Minibinder design against the regulatory protein RecX

Target, RecX from Flavobacteriales: MKSECKYSLLEAKQKIEAYCAYQDRCHSEVENKLFSWGLDEEDRNVLIADLISNRFLDEERFAESFVSGKFNIKKWGRNKIKQHLKQKRVSEYTIKKGMAIIEPEVYFSTLVQLAERKKASLKSSENQWQQRAKVMRYLHSKGYEQNLIYEVINDLFSGEEN

Starting binder, 70 residues: RIAAISRRDAMREQIELVKEIRDRDGAGDAEIVRRMRELLGDDELFEAMLAAALWVVDEEDDDDDDDDDD

In silico complex, binder last:
Amino acid sequence: MKSECKYSLLEAKQKIEAYCAYQDRCHSEVENKLFSWGLDEEDRNVLIADLISNRFLDEERFAESFVSGKFNIKKWGRNKIKQHLKQKRVSEYTIKKGMAIIEPEVYFSTLVQLAERKKASLKSSENQWQQRAKVMRYLHSKGYEQNLIYEVINDLFSGEEN
Amino acid sequence: RIAAISRRDAMREQIELVKEIRDRDGAGDAEIVRRMRELLGDDELFEAMLAAALWVVDEEDDDDDDDDDD
């Protein structure tokens, strides 16, 4: 006996197309959505094949959109972006392709700007140690690589009293 | 650049119009449907796409993704 499905196949097709059109989706997101509606494996595979054929579902496009949005808008570093893409079961190959859209010079200058803005937001009563720690934690939480954070922090505080 | 509109592009256009009418004019679903029929016409295939567009906008609206890391 098949599981009870909330929608006819045609209804499911229309809804999943809208789901993919609203926002780029990865394969695991689409699979989970269809599964939650009670569709059996055969129907899910047919719908997914159709979505790919009609370019509603394109995991490379998804990865590029995800990387672009998280870096350009949310200012996430590569570690956080990669972690979230891995959680979405995007392949290592596809993650690498998506990450390539980040220009290295833009990435570093963004990190510098984040560090400068965070330092400027801190209370002037805090000593250098307190400020360094807060900026470092902030940048790490955004997903930037530890070696780059150290470089930026050392430059940012190099002109201060020894 | 001058290419036939794909099914995906057509659906995206409907979704964007639904969001615009709702956000700019504060309209509820019934008003959105009336406005979309006036703008885009009235046939069965179009109505099914509109129903899906309304559904997805409502379903995904106010979705709070984990993006508060500031």

The site was a mostly helical face of the target, where small A18 and A21 lay among the aromatic Y19, Y22, W37 and F56 and the charged K15, E17, D24, R25 and R61. The binder met it with helices 1 and 3, and its acidic tail reached toward target lysines. All structures and binding outcomes here were computed, and none was measured.

The first mutant was I15F/K19E/A48K. Binder I15 had rested on target A21 and Y22, while K19 grazed target Y22 and A48 grazed target Q14. Its predicted grip was much looser than the starting design's. No reliable pose emerged, so the cause was unclear, though a phenyl ring may have been too bulky at position 15.

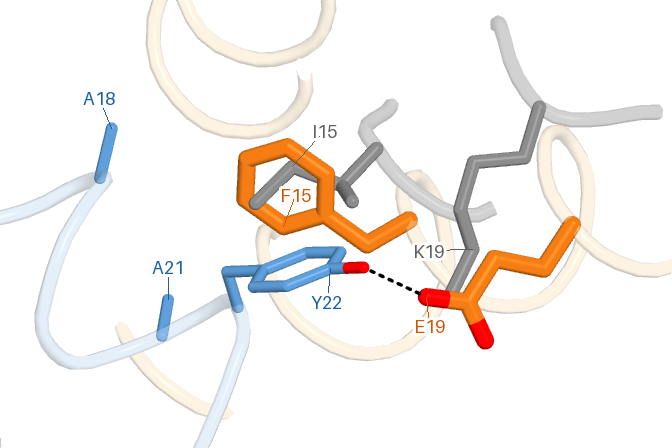
I15F and K19E near target A18, A21 and Y22, with old side chains gray, new ones orange and target residues blue. Each close-up shows one of several predicted models, with close polar atoms joined by dashes; the text goes by what most predictions agree on, which may be fewer bonds.

In R8M/A48I/W55F, binder R8 had paired with target D24 and lain against F56 and the like-charged R61. A48 had skimmed target Q14, and W55 had covered target K15 and W37. After these swaps, the binder was predicted to bind more loosely. The pose was again uncertain, but losing the salt bridge without a polar replacement, or shrinking the indole, could have hurt.

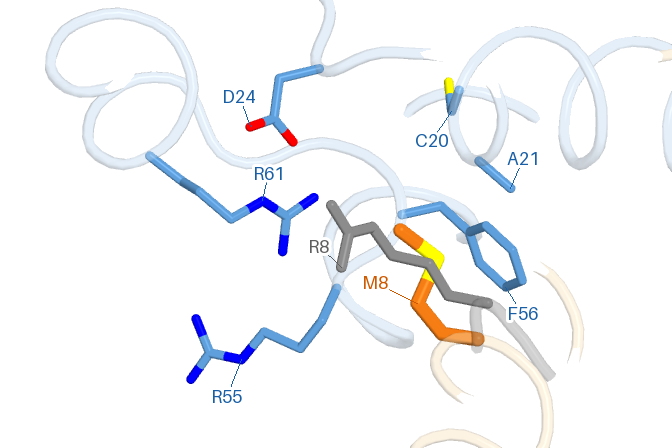
R8M near target A21, D24, F56 and R61.

R8Y/A48T/D58Q, also made from the start, revisited binder R8 and A48 and replaced D58, which had no lasting contact. It appeared to improve modelled binding and became the best design so far. Y8 lay against target A21, F56 and R61 and hydrogen-bonded to R61. T48 still only brushed target Q14, binder A52 left that residue, and Q58 touched nothing. Tyrosine probably helped by replacing charge repulsion with a ring and a hydroxyl, although no swap was tested alone.

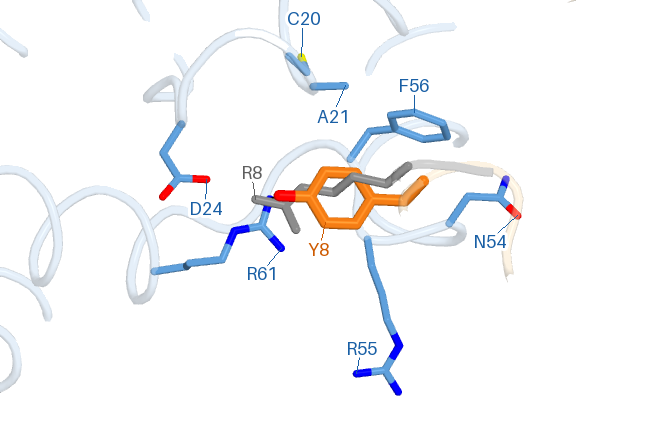
R8Y near target A21, D24, F56 and R61.

R7E/Y8H/T48V/D64N changed binder R7, which had paired with target E17 and leaned on F56 near the like-charged K13, along with the new Y8 and T48. D64 had grazed target Y22 and Q23. This mutant's predicted grip was far looser than that of the best design so far. It had no dependable pose, but glutamate may have been repelled by target E17, and histidine lacks tyrosine's reach.

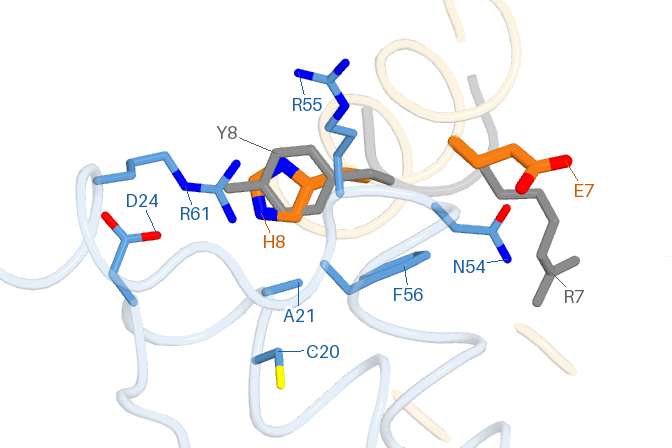
Y8H and R7E with target A21, R55, F56 and R61.

R7F/Y8F/D61G/D69F altered the same helix 1 pair, plus binder D61, hydrogen-bonded to target Y22, and D69, paired with target K80. Afterward, the binder was expected to bind more loosely. Both rings rested on target F56, but the salt bridges to E17 and K80 and the hydrogen bond to R61 were gone. G61 bonded to target Y22 through its backbone, and binder R12 gained a salt bridge to target D24 while nearing R61. Ring packing seemingly could not replace the lost polar contacts.

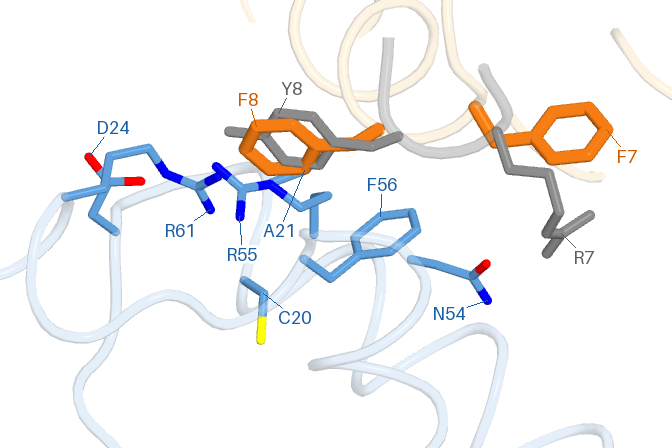
Y8F and R7F with target A21, F56 and R61.

In Y8F/V56A/D67E/D68K, binder Y8 had bonded to target R61, V56 had sat on target A18 and Y22, D67 had brushed target W76 and H84, and D68 had paired with target K74. The swaps appeared to impair modelled binding. The pose shifted, and binder R12 again approached target D24 and R61. F8 added target R55 but lost the hydrogen bond, A56 no longer reached target Y22, and both tail residues lost contact. The missing hydroxyl and the smaller side chain at 56 were plausible causes.

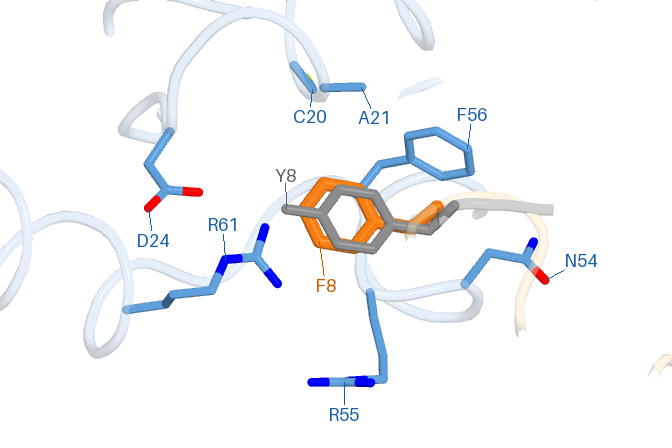
Y8F with target A21, R55, F56 and R61.

M11L/Q14I/E60Q replaced binder M11, which had covered target A18 and A21, and Q14, which had no stable contact. E60 had lain on target Y19 and Y22 and paired with R25. The mutant's predicted grip was tighter than before, and it became the best design so far. L11 added packing against target E17, while neither I14 nor Q60 held a contact in this model. Leucine may have fitted the flat alanine patch better, enough to outweigh the lost salt bridge.

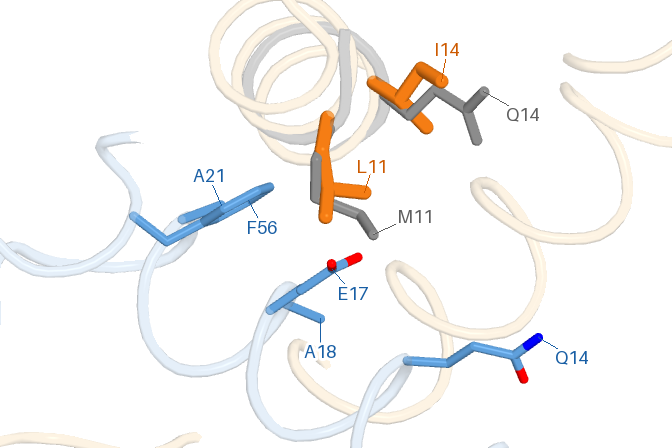
M11L and Q14I near target E17, A18 and A21.

In R12K/D23F/E44P/D62G, only binder R12 had touched the target, at A21. After these swaps, the binder was predicted to bind tighter, making this the best design so far. K12 stayed on target A21, the other new residues made no contact, and binder I15 gained target A18. Models of this design also placed Q60 on target Y19 and Y22, hydrogen-bonded to R25. The contacts did not clearly explain the gain, though proline early in helix 3 might have steadied the fold.

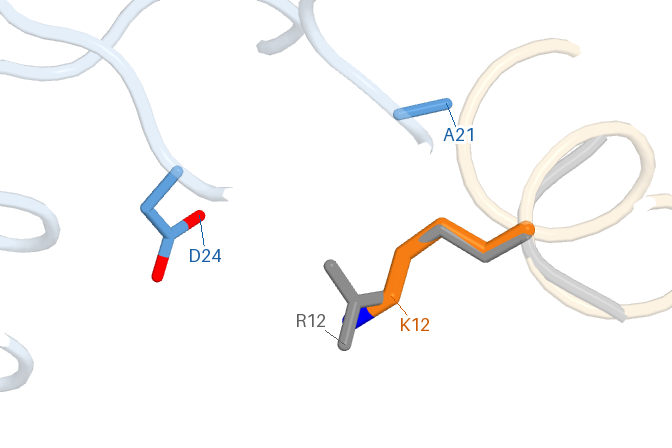
R12K near target A21 and D24.

L11R/K12E/T48M changed binder L11, on target E17, A18 and A21, along with K12, on target A21, and T48, now settled against target Q14. It appeared to impair modelled binding severely. No trustworthy pose was found. Burying arginine against the alanine patch would be costly, but the other swaps may have contributed.

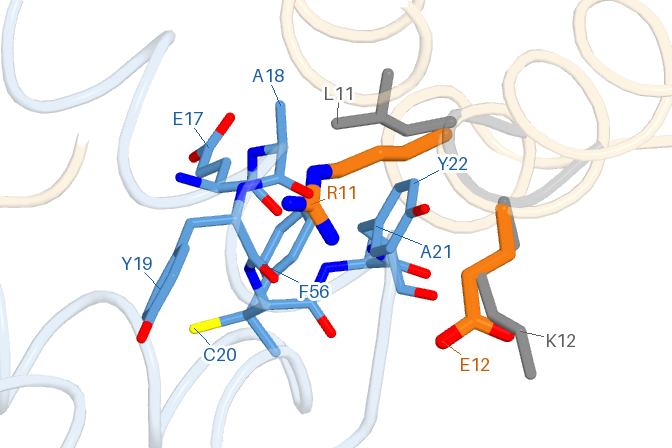
L11R and K12E, laid onto the earlier design's pose, near target E17, A18 and A21.

In L39E/D64G/D68L, binder L39 in helix 2 and D68 in the tail had no lasting contact, and D64 had skimmed target Q23. The predicted grip was about the same as before, and the swaps were not kept. E39 and G64 touched nothing and L68 only brushed target K70, suggesting that these positions contributed little.

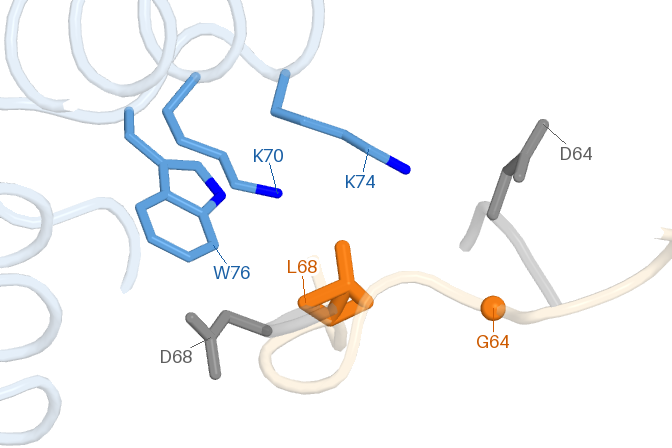
D68L and D64G near target K70, K74 and W76, with the old binder laid onto the new pose.

R7D/Y8P/K19R replaced binder R7, paired with target E17, and Y8, spread over target A21, R55, F56 and R61. K19 had come to rest on target Y22. After the swaps, the binder was expected to bind far more loosely. D7 merely grazed target F56, P8 kept F56 alone, and R19 stayed on target Y22. Most of this anchor had gone, which probably explained the loss, and proline may also have distorted helix 1.

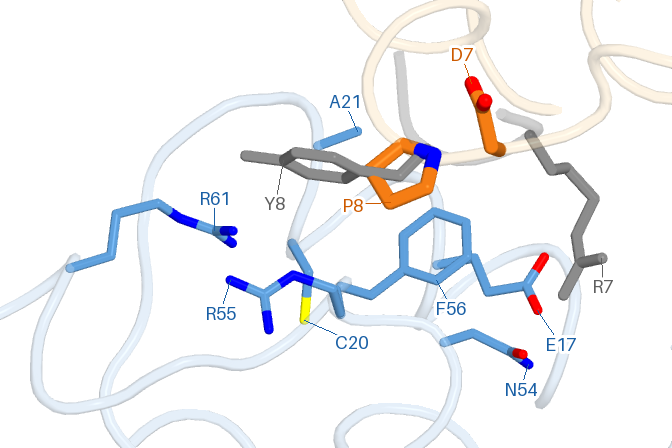
Y8P and R7D with target E17, A21, F56 and R61.

R7M/L11F/K12G/V56A changed binder R7, on target E17 and F56, and L11, K12 and V56, which together covered target A18, A21 and Y22. It appeared to impair modelled binding greatly. F11 reached target F56 as well, but M7 lost the salt bridge, G12 hardly met target A21, and A56 lost target Y22. Binder A52 replaced T48 against target Q14. The extra ring apparently could not offset these losses.

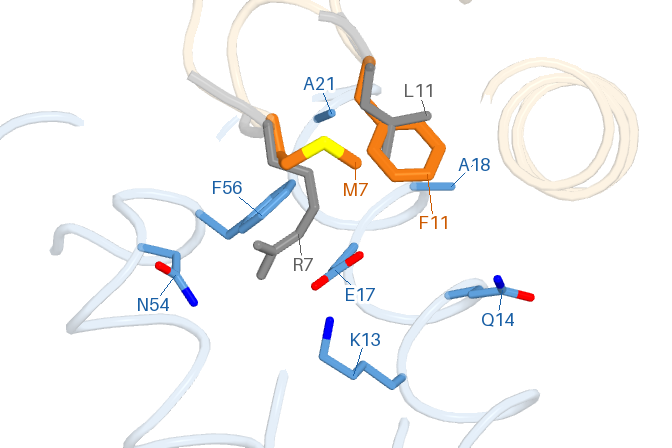
L11F and R7M with target E17, A18, A21 and F56.

In W55H/Q60M/D64K/D68R, binder W55 had lain on target K15 and W37, and Q60 on target Y19 and Y22 with a bond to R25. D64 had brushed target Q23, and D68 had been free. The mutant's predicted grip was looser than before. H55 hydrogen-bonded to target K15 but lost W37, M60 kept the tyrosines without bonding to target R25, and binder I15 left target A18. The new tail residues made no contact. The large indole and the polar amide both seemed useful.

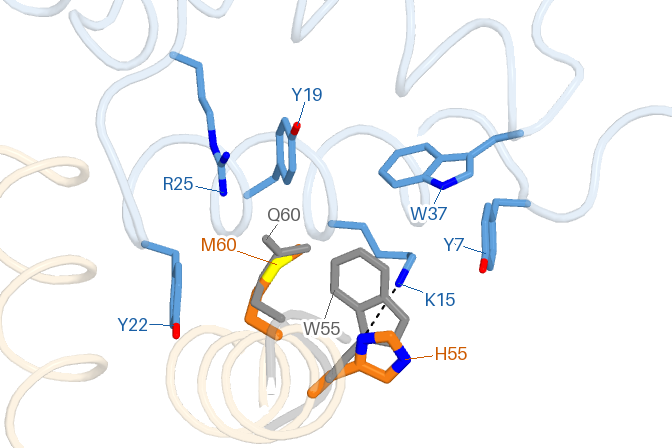
Q60M and W55H with target K15, Y19, Y22, R25 and W37.

K12V/D69W/D70W replaced binder K12, on target A21, D69, now on target K74, and the unengaged D70. Afterward, the binder was predicted to bind much as before, and the best design so far stayed unchanged. V12 kept target A21, W69 met target Q23, and W70 lay on target I73 with a backbone hydrogen bond to K74. Contacts from a presumably flexible tail seemed to add little.

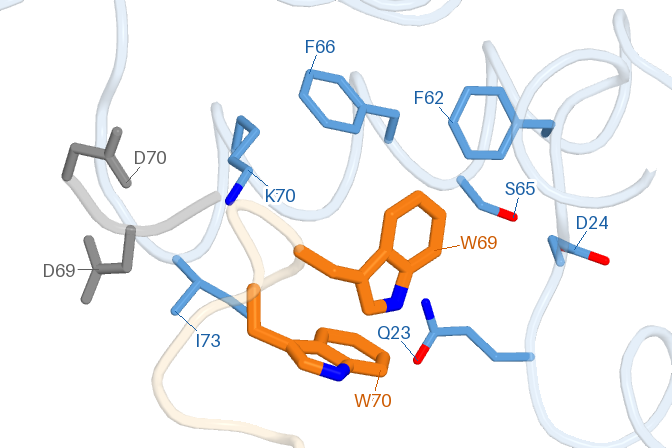
D69W and D70W near target Q23, K70 and I73, with the old binder laid onto the new pose.

S6L/R7E/K19R changed binder S6, which had no contact, R7, on target E17 and F56, and K19, on target Y22. It appeared to impair modelled binding. L6 stayed free and R19 kept target Y22, but E7 left target F56 and sat near the like-charged E17. Binder K12 also lost target A21. The charge reversal was the likeliest cause.

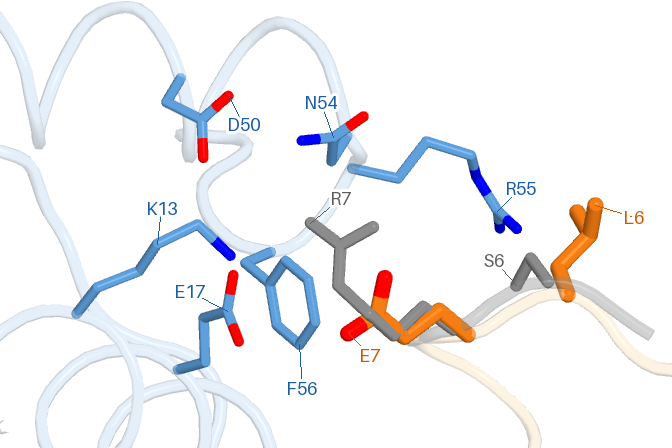
R7E and S6L near target K13, E17 and F56.

In K12V/V56L/D68E, binder K12 had touched target A21, V56 had touched target A18 and Y22, and D68 had been free. The predicted grip was much looser than before. V12 kept its contact, E68 met target W76, and L56 added target Y19, but binder V57 lost target Y22. Since K12V had been tolerated in another mutant, suspicion fell on leucine, which may have crowded a space that alanine underfilled.

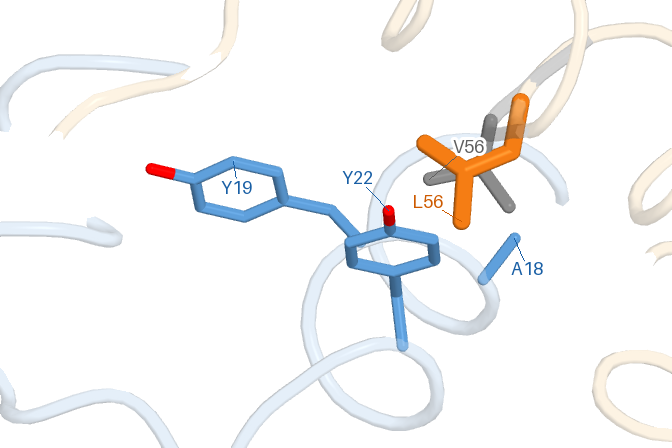
V56L with target A18, Y19 and Y22.

R7L/A52F/V57K/Q60T replaced binder R7, paired with target E17, and A52, which grazed target Q14 and A18. V57 had rested on target Y22, and Q60 had bonded to target R25. After these swaps, the binder was expected to bind far more loosely. L7 and T60 kept their packing but lost those polar links, F52 pressed on target Q14 and K15, and K57 stayed on target Y22. Binder K19, V56 and E59 gained contacts with target Y22, Y19 and K33 respectively, while K12, I15 and T48 lost theirs with target A21, A18 and Q14. The bulky F52 may have pushed the helices out of position.

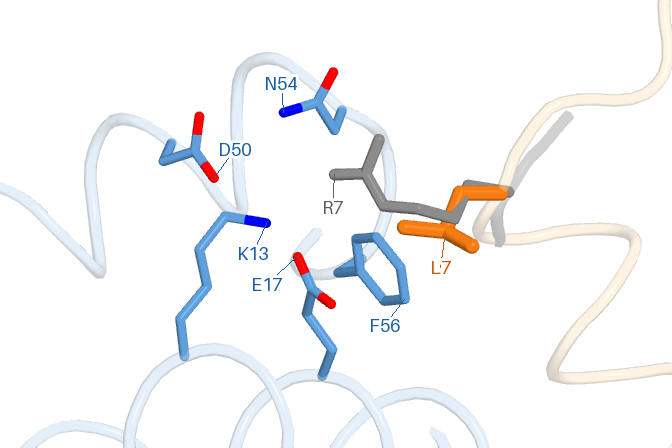
R7L near target K13, E17 and F56.

The best design overall combined R8Y/A48T/D58Q, M11L/Q14I/E60Q and R12K/D23F/E44P/D62G. It was predicted to bind far better than the start, with a confidently modelled interface.

Final binder: RIAAISRYDALKEIIELVKEIRFRDGAGDAEIVRRMRELLGDDPLFETMLAAALWVVQEQDGDDDDDDDD

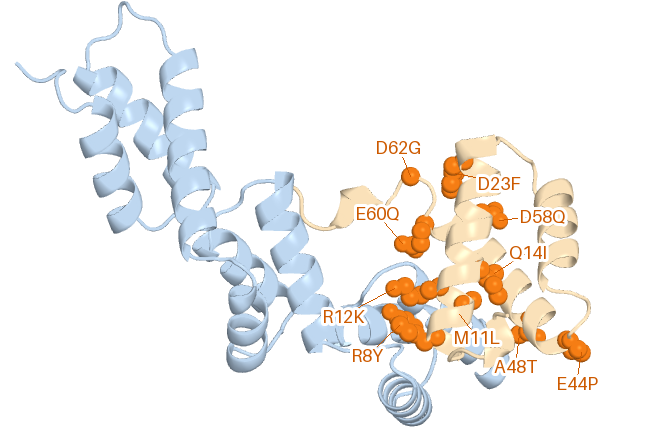
The final complex, with the target pale blue, the binder pale orange and side chains that differ from the start as orange spheres.

Although swaps were always tested in groups, the predictions favored a consistent pattern. On binder helix 1, they favored arginine at 7 to pair with target E17, and tyrosine at 8 to cover target F56 and bond to R61. Target A18 and A21 suited medium aliphatic side chains, leucine at 11 and isoleucine at 15, flanked by lysines at 12 and 19. On helix 3, the favored residues were a small threonine at 48 by target Q14, tryptophan at 55 on target K15 and W37, valines at 56 and 57 against target Y22, and glutamine at 60 reaching target R25. The predictions argued against acidic or purely hydrophobic residues at 7, losing the hydroxyl at 8, charge at 11, a smaller ring at 55, resizing 56, and bulk at 15, 48 or 52. Extra tail contacts brought no predicted gain.